Interviewer: The target is a bacterial L,D-transpeptidase, with this sequence: MNDLYIDVDIRLQQLYLWQPHADGDLLIRQYPVSTALNGAGEASGSYRTPRGRHRIAERIGAGAPLFAAFQARVPTGEIWTPALDAACPGRDWILTRILWLDGLEPGRNQGGTVDSHDRYIYIHGTHEEHRIGSPASHGCIRMKNADVADLFDRVKTGTEVRISA

The starting binder is a nanobody of 113 residues: QVQLVESGGGLVQPGRSLRLSCAASGYSISRLDAAWYRQAPGKQRELVASIGRYGNTEYADSVKGRFTISRDNGKNTVYLQMNSLKPEDTAVYYCNVGRDDYWGQGTQVTVSS

In silico complex, binder last:
Amino acid sequence: MNDLYIDVDIRLQQLYLWQPHADGDLLIRQYPVSTALNGAGEASGSYRTPRGRHRIAERIGAGAPLFAAFQARVPTGEIWTPALDAACPGRDWILTRILWLDGLEPGRNQGGTVDSHDRYIYIHGTHEEHRIGSPASHGCIRMKNADVADLFDRVKTGTEVRISA
Amino acid sequence: QVQLVESGGGLVQPGRSLRLSCAASGYSISRLDAAWYRQAPGKQRELVASIGRYGNTEYADSVKGRFTISRDNGKNTVYLQMNSLKPEDTAVYYCNVGRDDYWGQGTQVTVSS
Repeated sequence: MNDLYIDVDIRLQQLYLWQPHADGDLLIRQYPVSTALNGAGEASGSYRTPRGRHRIAERIGAGAPLFAAFQARVPTGEIWTPALDAACPGRDWILTRILWLDGLEPGRNQGGTVDSHDRYIYIHGTHEEHRIGSPASHGCIRMKNADVADLFDRVKTGTEVRISA
Repeated sequence: QVQLVESGGGLVQPGRSLRLSCAASGYSISRLDAAWYRQAPGKQRELVASIGRYGNTEYADSVKGRFTISRDNGKNTVYLQMNSLKPEDTAVYYCNVGRDDYWGQGTQVTVSS
């Protein structure tokens, strides 16, 4: 019932969901992730995953089926399949759920040219589940579709997300 | 419906230049970051150049000094000027806007004597 929080470890390509506890925080879930191929970075246009304290600003896709596709945070009506993927070579798919992040550290990941929210940094499902566990994104935090759906149901708007390299 | 259309690819001799264009329709790109990626057969897709919404640029080491990314928000278009082309620049070039949101279908660049 406590406010859960998320740690994302870029070096390890892991996401940890924690529950605060007086005797030591409890690990609720651990999921492999894929963060930016270009590594860590906060600047607009860097195509890197930003570090530091964030929060979930908006949860998008509640009730959507697994592999439901989104573009610019709006469902497209498509359900990803290998056949659809083959018909759209080079398309990067945002699938299943979007957890849209907002930076909490002015001058580092909030404001000006370093604003994670204005960079549209998400936690989301991906069509490249075979690459999860190693860097492959363009800034966002990718998850397997079942994993992001599970995480989505466990967190809320305002849940803190801490990203470290 | 948002579309990105790449153009300007082709077959050229080493040492020549090409200019790639990526025209967006369906919404304004002025508040979005943009990039060019490329992928050669059997190779991983790699970032070639990026330009932030505020004009800041970054380049892959392999193209720095030869390629220039630019944007014209009035034409809703992103450009890649490719000078001093080499055979290793042969690839399909993909435009990206908004990182994971919008990708083009790609344009082939072949550098061959």

How does it sit on the target?

Designer: It has no binding position that can be predicted with confidence. All the structures and binding effects we discuss are computed, not measured. Residues are numbered sequentially along each chain, not by an antibody scheme. Each variant builds on the best design so far, which we call the reference.

Interviewer: Relative to the start, would A34R, in the binder's CDR1 loop, be expected to raise or lower binding?

Designer: Lower it, most likely. A small side chain becomes long and positive, but neither version docks reliably, so no contacts explain the difference. The start remains the reference.

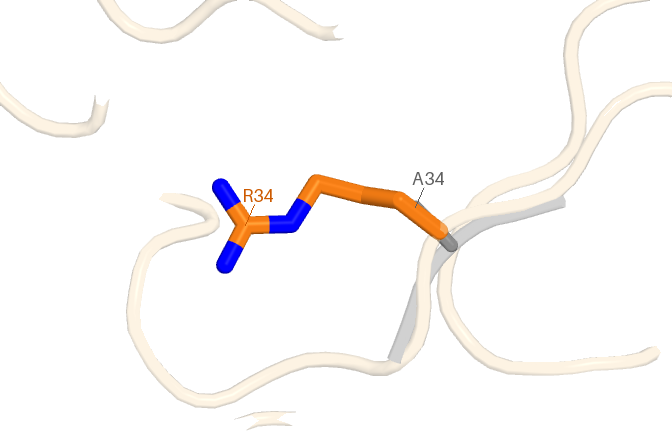
Close-up of A34R, with the old side chain gray and the new one orange; target residues, blue when shown, are too distant to appear. Dashes in these pictures mark polar contacts in a single prediction; the description keeps to bonds found in a majority of the models.

Interviewer: Judge the R31D variant, also in CDR1: does binding drop?

Designer: No, it's predicted to climb. The nanobody now takes up a defined position, with its D31 just grazing the target's D118 and Y120. Removing a positive charge near the target's R119 may help, though such light contact explains little. R31D is carried forward.

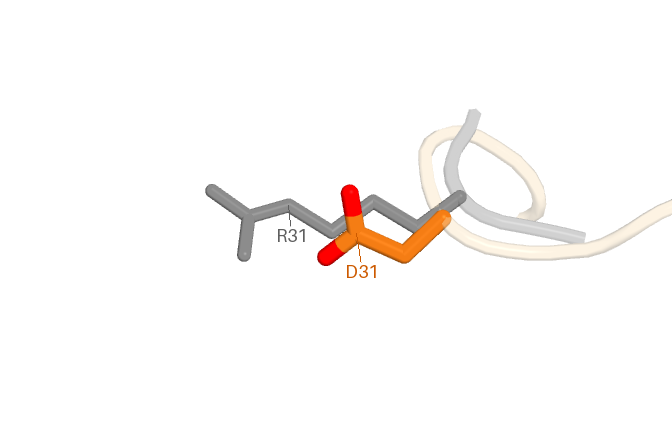
Close-up of R31D, with no target residue near enough to draw.

Interviewer: Say whether G52R, in CDR2, raises binding.

Designer: It doesn't; predicted binding falls sharply. The binder's G52 lightly brushes the target's S44 and G45, and with arginine the docking becomes uncertain. Glycine has no side chain, so I infer that this loop comes too close to leave room for a large one.

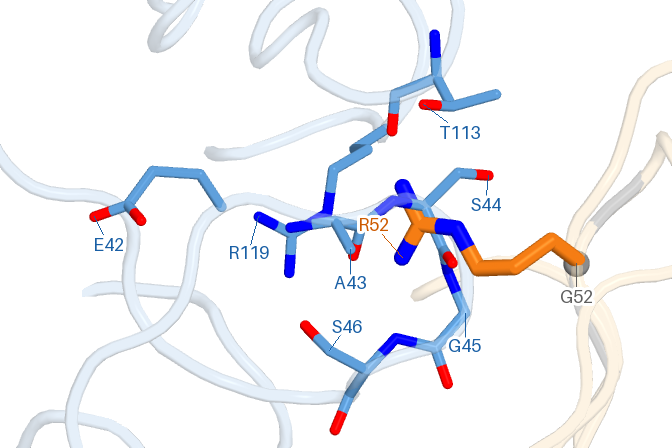
G52R laid onto the reference pose, with target residues including S44, G45, T113 and R119.

Interviewer: Is A34L/G52T a neutral change as far as binding goes?

Designer: No, it's predicted to be very detrimental. The binder's A34 skims the target's Y47, as its G52 skims the target's S44 and G45. Enlarging both leaves no dependable arrangement. Crowding is plausible, but I can't assign it to either substitution.

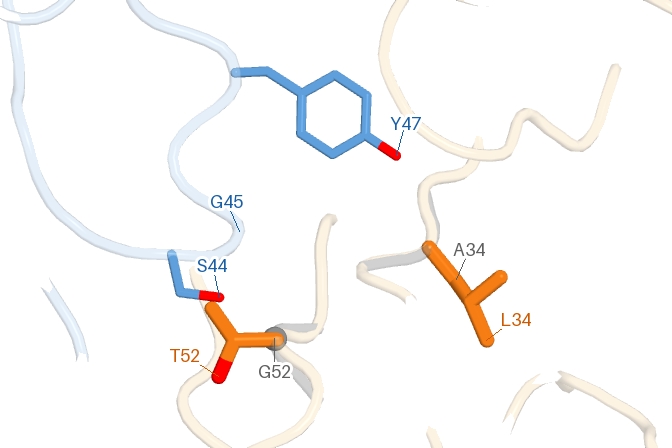
A34L/G52T laid onto the reference pose, beside target S44, G45 and Y47.

Interviewer: Would R99Q, in CDR3, make the binder better?

Designer: Probably, yes, and the predicted gain is large. The binder's R99 lies against the target's Y47, R119, Y120, I121 and H138 and hydrogen-bonds to the backbone of R119 and Y120, but its positive charge sits close to that of R119. Neutral glutamine keeps the Y47 contact and bonds to the backbone of H138. Elsewhere, binder Q44 now meets target R131, and binder D101 meets target A72. Relief from repulsion seems to outweigh the lost contacts. This becomes the reference.

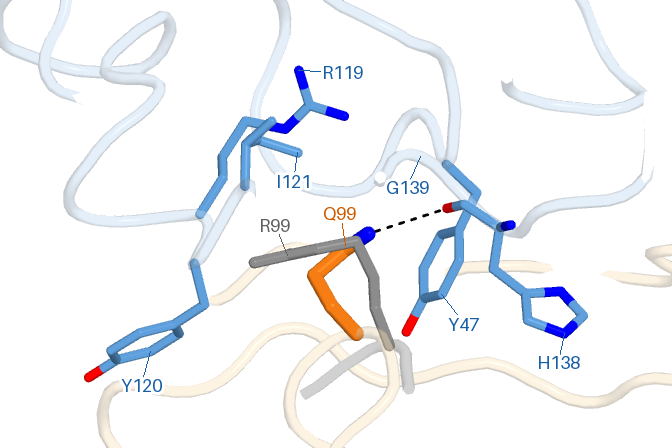
R99Q among target Y47, R119, Y120, I121 and H138.

Interviewer: Against that reference, would Y54F in CDR2 be expected to raise or lower binding?

Designer: Raise it, most likely. Either ring rests against the target's G112 and T113, so the tyrosine hydroxyl looks dispensable. The binder's neighbouring R53 also gains a hydrogen bond to the backbone of target G112, perhaps because the loop settles differently. Y54F is kept.

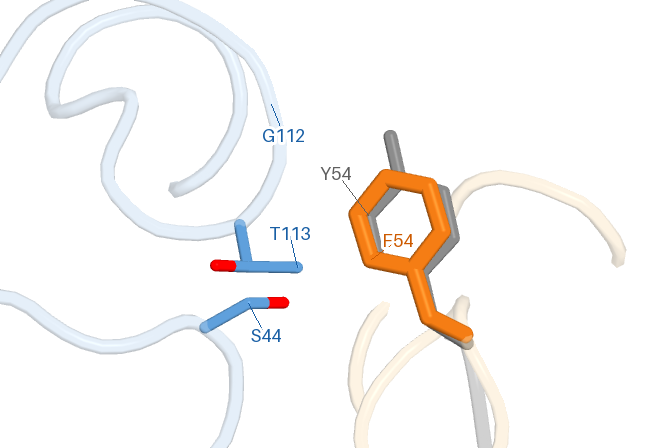
Y54F beside target S44, G112 and T113.

Interviewer: Judge D33Y/G52H, spanning CDR1 and CDR2: does binding drop?

Designer: Yes, it drops steeply in the prediction. The binder's D33 nestles against the target's S44 and G45, hydrogen-bonding to the serine and to the glycine's backbone, while binder G52 borders the same pair. With rings at both positions, the nanobody has no clear placement. Lost bonds, added bulk or both could be responsible.

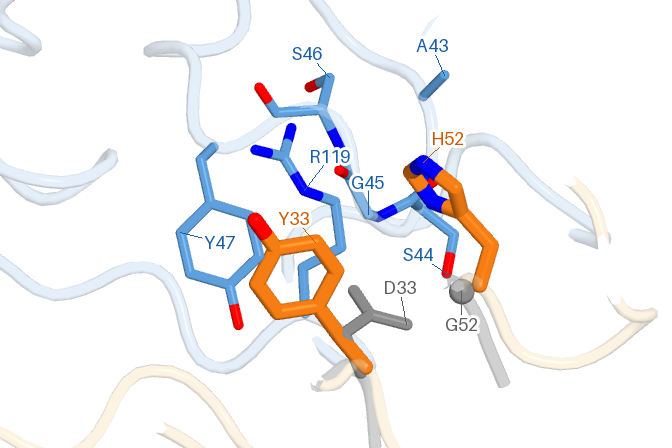
D33Y/G52H laid onto the reference pose, near target S44, G45, Y47 and R119.

Interviewer: Say whether S28T, in CDR1, raises binding.

Designer: It doesn't; it lowers predicted binding. Neither serine nor threonine makes lasting contact with the target, so any effect is presumably indirect. Binder F54 gains contact with target S44, while binder R53 loses its bond to the backbone of target G112. The reference stands.

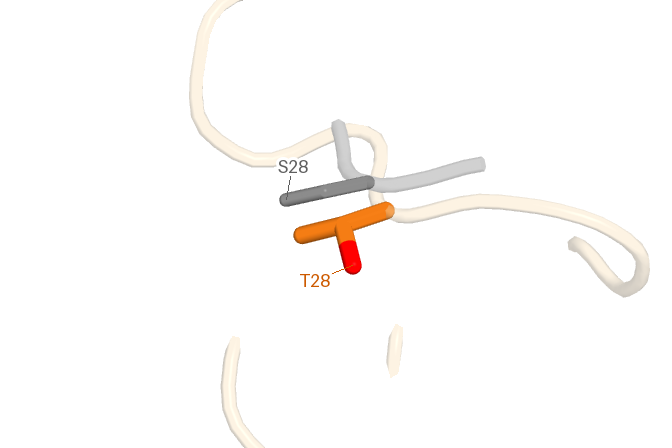
Close-up of S28T, with no target residue within drawing distance.

Interviewer: Is S28T/Q99V neutral for binding?

Designer: No, it's predicted to be beneficial. Valine gives up glutamine's contact with target Y47 and its bond to the backbone of target H138, fitting instead against I121 and H138. Binder D33 now touches target Y47, and binder R53 bonds to target S44 through its backbone in place of its side chain. Binder T28 still makes no stable contact. Since S28T alone does worse, valine probably supplies the gain, perhaps through compact nonpolar packing. Both substitutions enter the reference.

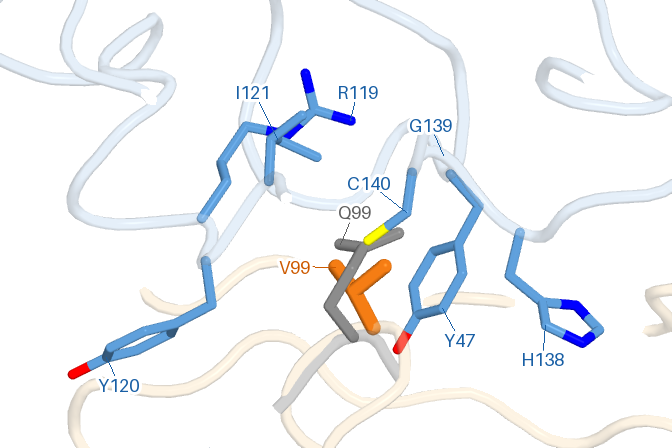
Q99V among target Y47, R119, I121, H138 and C140.

Interviewer: Would D33S/Y102E make the binder better?

Designer: Probably not; it looks far worse, with no convincing complex predicted. Serine may be too short to reproduce the bonds from binder D33 to target S44 and G45. In CDR3, glutamate replaces a ring that lies against target Q71 and A72. Either loss could matter.

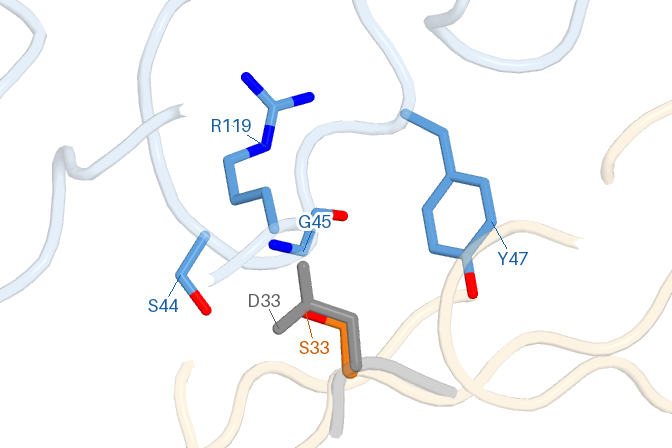
D33S laid onto the reference pose, with target S44, G45, Y47 and R119.

Interviewer: Would D33N alone be expected to raise or lower binding?

Designer: Lower it, most likely, and by a lot. The aspartate bonds to target S44 and G45 and touches Y47, whereas the asparagine variant can't be placed reliably. The two are nearly the same size, which suggests that this site needs the negative charge or the paired hydrogen-bond acceptors of a carboxylate.

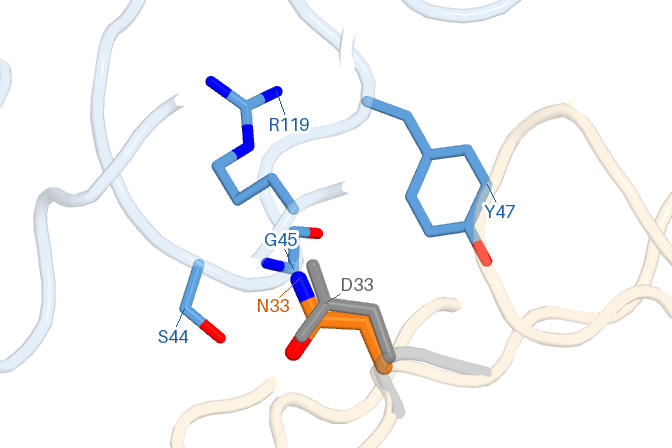
D33N laid onto the reference pose, with target S44, G45, Y47 and R119.

Interviewer: Judge G52T/N56H, both in CDR2: does binding drop?

Designer: Yes, modelled binding drops heavily, and the docking turns uncertain. Binder N56 hydrogen-bonds to the backbone of target S44, which binder G52 also approaches. Histidine may break that bond, and threonine may crowd the loop. Their effects aren't separated, although every variant that replaces this glycine fares badly.

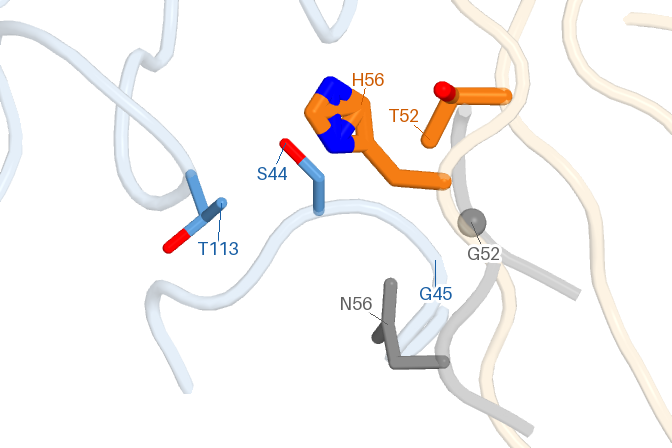
G52T/N56H beside target S44, G45 and T113.

Interviewer: Say whether A35D, in CDR1, raises binding.

Designer: It doesn't; it's expected to lower it greatly. The alanine's methyl group sits against target Y47, and with aspartate no well-defined complex emerges. Burying a charge against that aromatic ring would probably be costly.

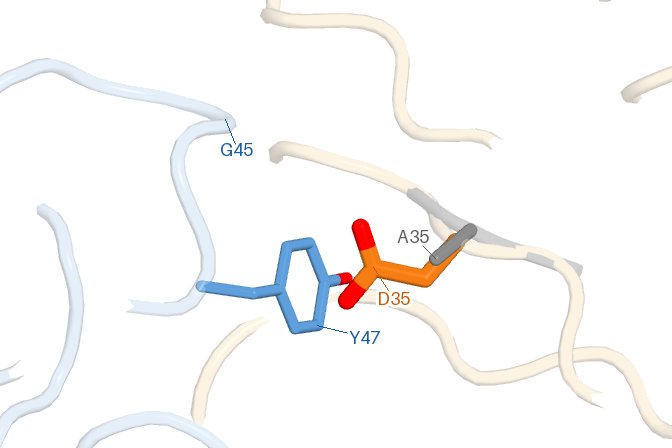
A35D laid onto the reference pose, next to target G45 and Y47.

Interviewer: Is N96S/D100L, in CDR3, a neutral change?

Designer: No, it's computed to be highly detrimental. Binder N96 touches and hydrogen-bonds to target Y47. Binder D100 lies against target I94 and C140 and bonds to H124, though it is also near the negative charge of target D92. Leucine removes that repulsion, yet the variant loses any trustworthy placement. The polar contacts may matter more, but I can't say which.

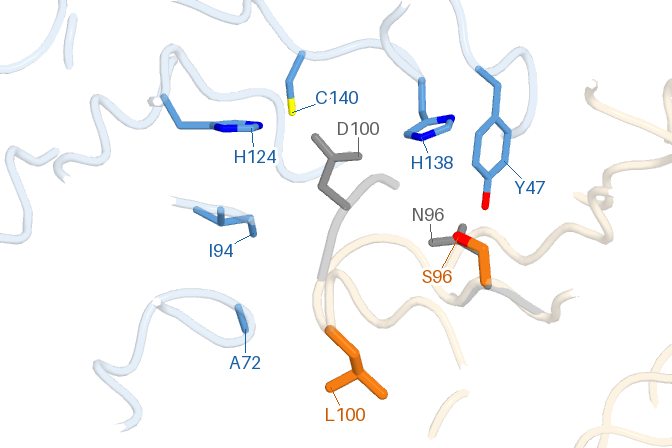
N96S/D100L laid onto the reference pose, with target Y47, I94, H124 and C140.

Interviewer: Would E58A/N96L, in CDR2 and CDR3, make the binder better?

Designer: Probably not; the prediction is far worse. Alanine loses the glutamate's faint contact with target S46 and R48. Leucine rests against target Y47 and H138 but can't make asparagine's hydrogen bond to Y47. The binder's framework also loses contacts, from Y37 to target Y47, Q44 to target R131 and R45 to target P89. New hydrogen bonds, including one from binder W103 to target D92, apparently don't compensate. I suspect the missing asparagine, but neither substitution is isolated.

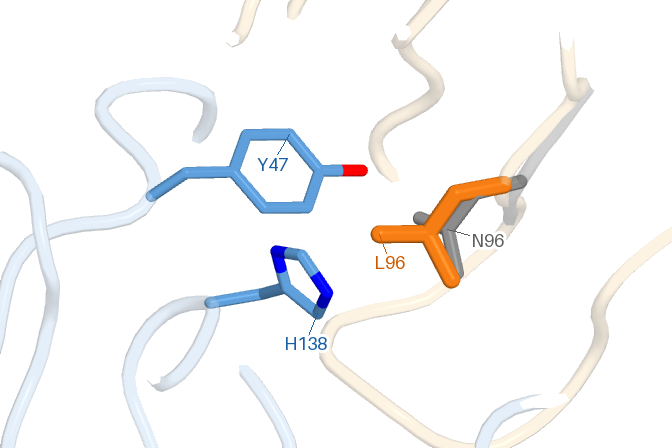
N96L beside target Y47 and H138.

Interviewer: Relative to the reference, would A35I raise or lower binding?

Designer: Lower it, the prediction says. Isoleucine still meets target Y47, but its bulk seems to shift the neighbours. Binder Y37 loses its contact with target Y47 and its bond to H138, bonding instead to the backbone of target G90. Binder Q44 loses its bond to target R131. Binder E58 gains contact with target S46 and a salt bridge to R48, evidently too little in return.

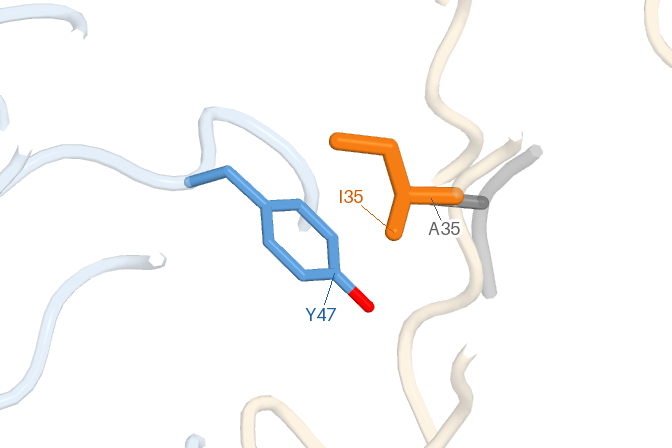
A35I next to target Y47.

Interviewer: Judge the V99E variant: does binding drop?

Designer: Yes, a large drop is predicted. Glutamate touches target Y47 and forms a salt bridge with target R119, but gives up valine's fit against I121 and H138. Binder D33 loses target Y47, and binder R45 loses its bond to target P89. With arginine also faring poorly here, I infer that uncharged packing is worth more than pairing charges. Valine stays.

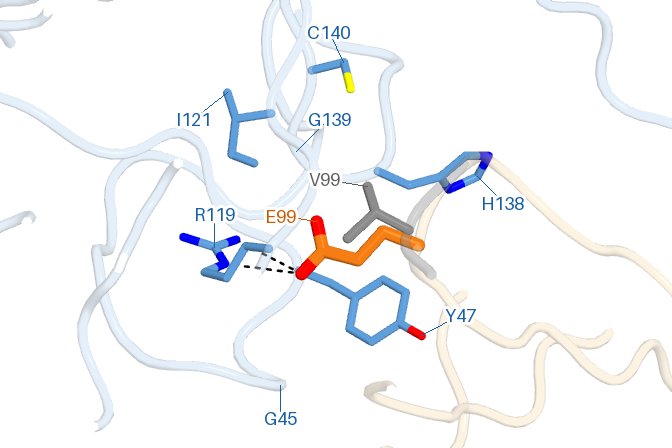
V99E among target Y47, R119, I121 and H138.

Interviewer: Which design comes out best overall?

Designer: The one carrying S28T/R31D/Y54F/R99V. It has a confidently modelled interface and is predicted to bind far better than the start. Its sequence is: QVQLVESGGGLVQPGRSLRLSCAASGYTISDLDAAWYRQAPGKQRELVASIGRFGNTEYADSVKGRFTISRDNGKNTVYLQMNSLKPEDTAVYYCNVGVDDYWGQGTQVTVSS

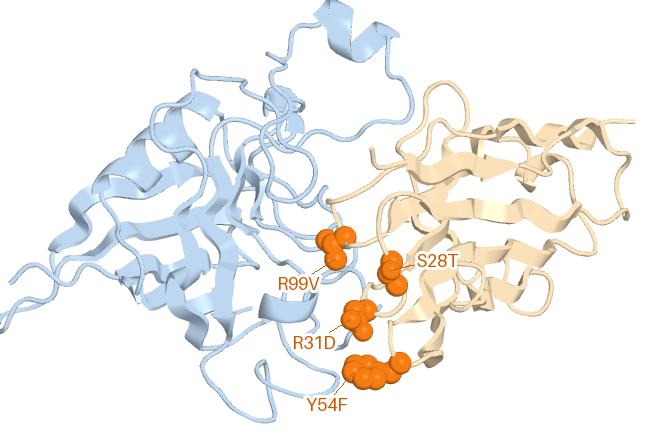
The whole final complex, with the target pale blue, the binder pale orange and the side chains that differ from the start as orange spheres.

Interviewer: So what does this target want from a binder?

Designer: The predictions favor a close fit around the target's loop from S44 to Y47. On the binder, that means aspartate at 33 for hydrogen bonding, a small nonpolar alanine at 35 and glycine at 52. They also favor a compact, uncharged residue at 99, with valine against target I121 and H138 the best tried. Phenylalanine is preferred to tyrosine at binder position 54, and aspartate to arginine at 31.

The binder's hydrogen-bonding N56, N96 and D100 and its aromatic Y102 look worth keeping, though they change only in paired substitutions. The modelled interface also includes salt bridges from binder R53 to target D118 and binder D101 to target R73, along with the binder's framework residues Y37, Q44, R45 and W103, none of them varied.

The predictions argue against bulk at binder positions 35 and 52, charge at 35 or 99, and even a conservative swap at 33. A new salt bridge appears to be a poor trade when it costs the packing around it.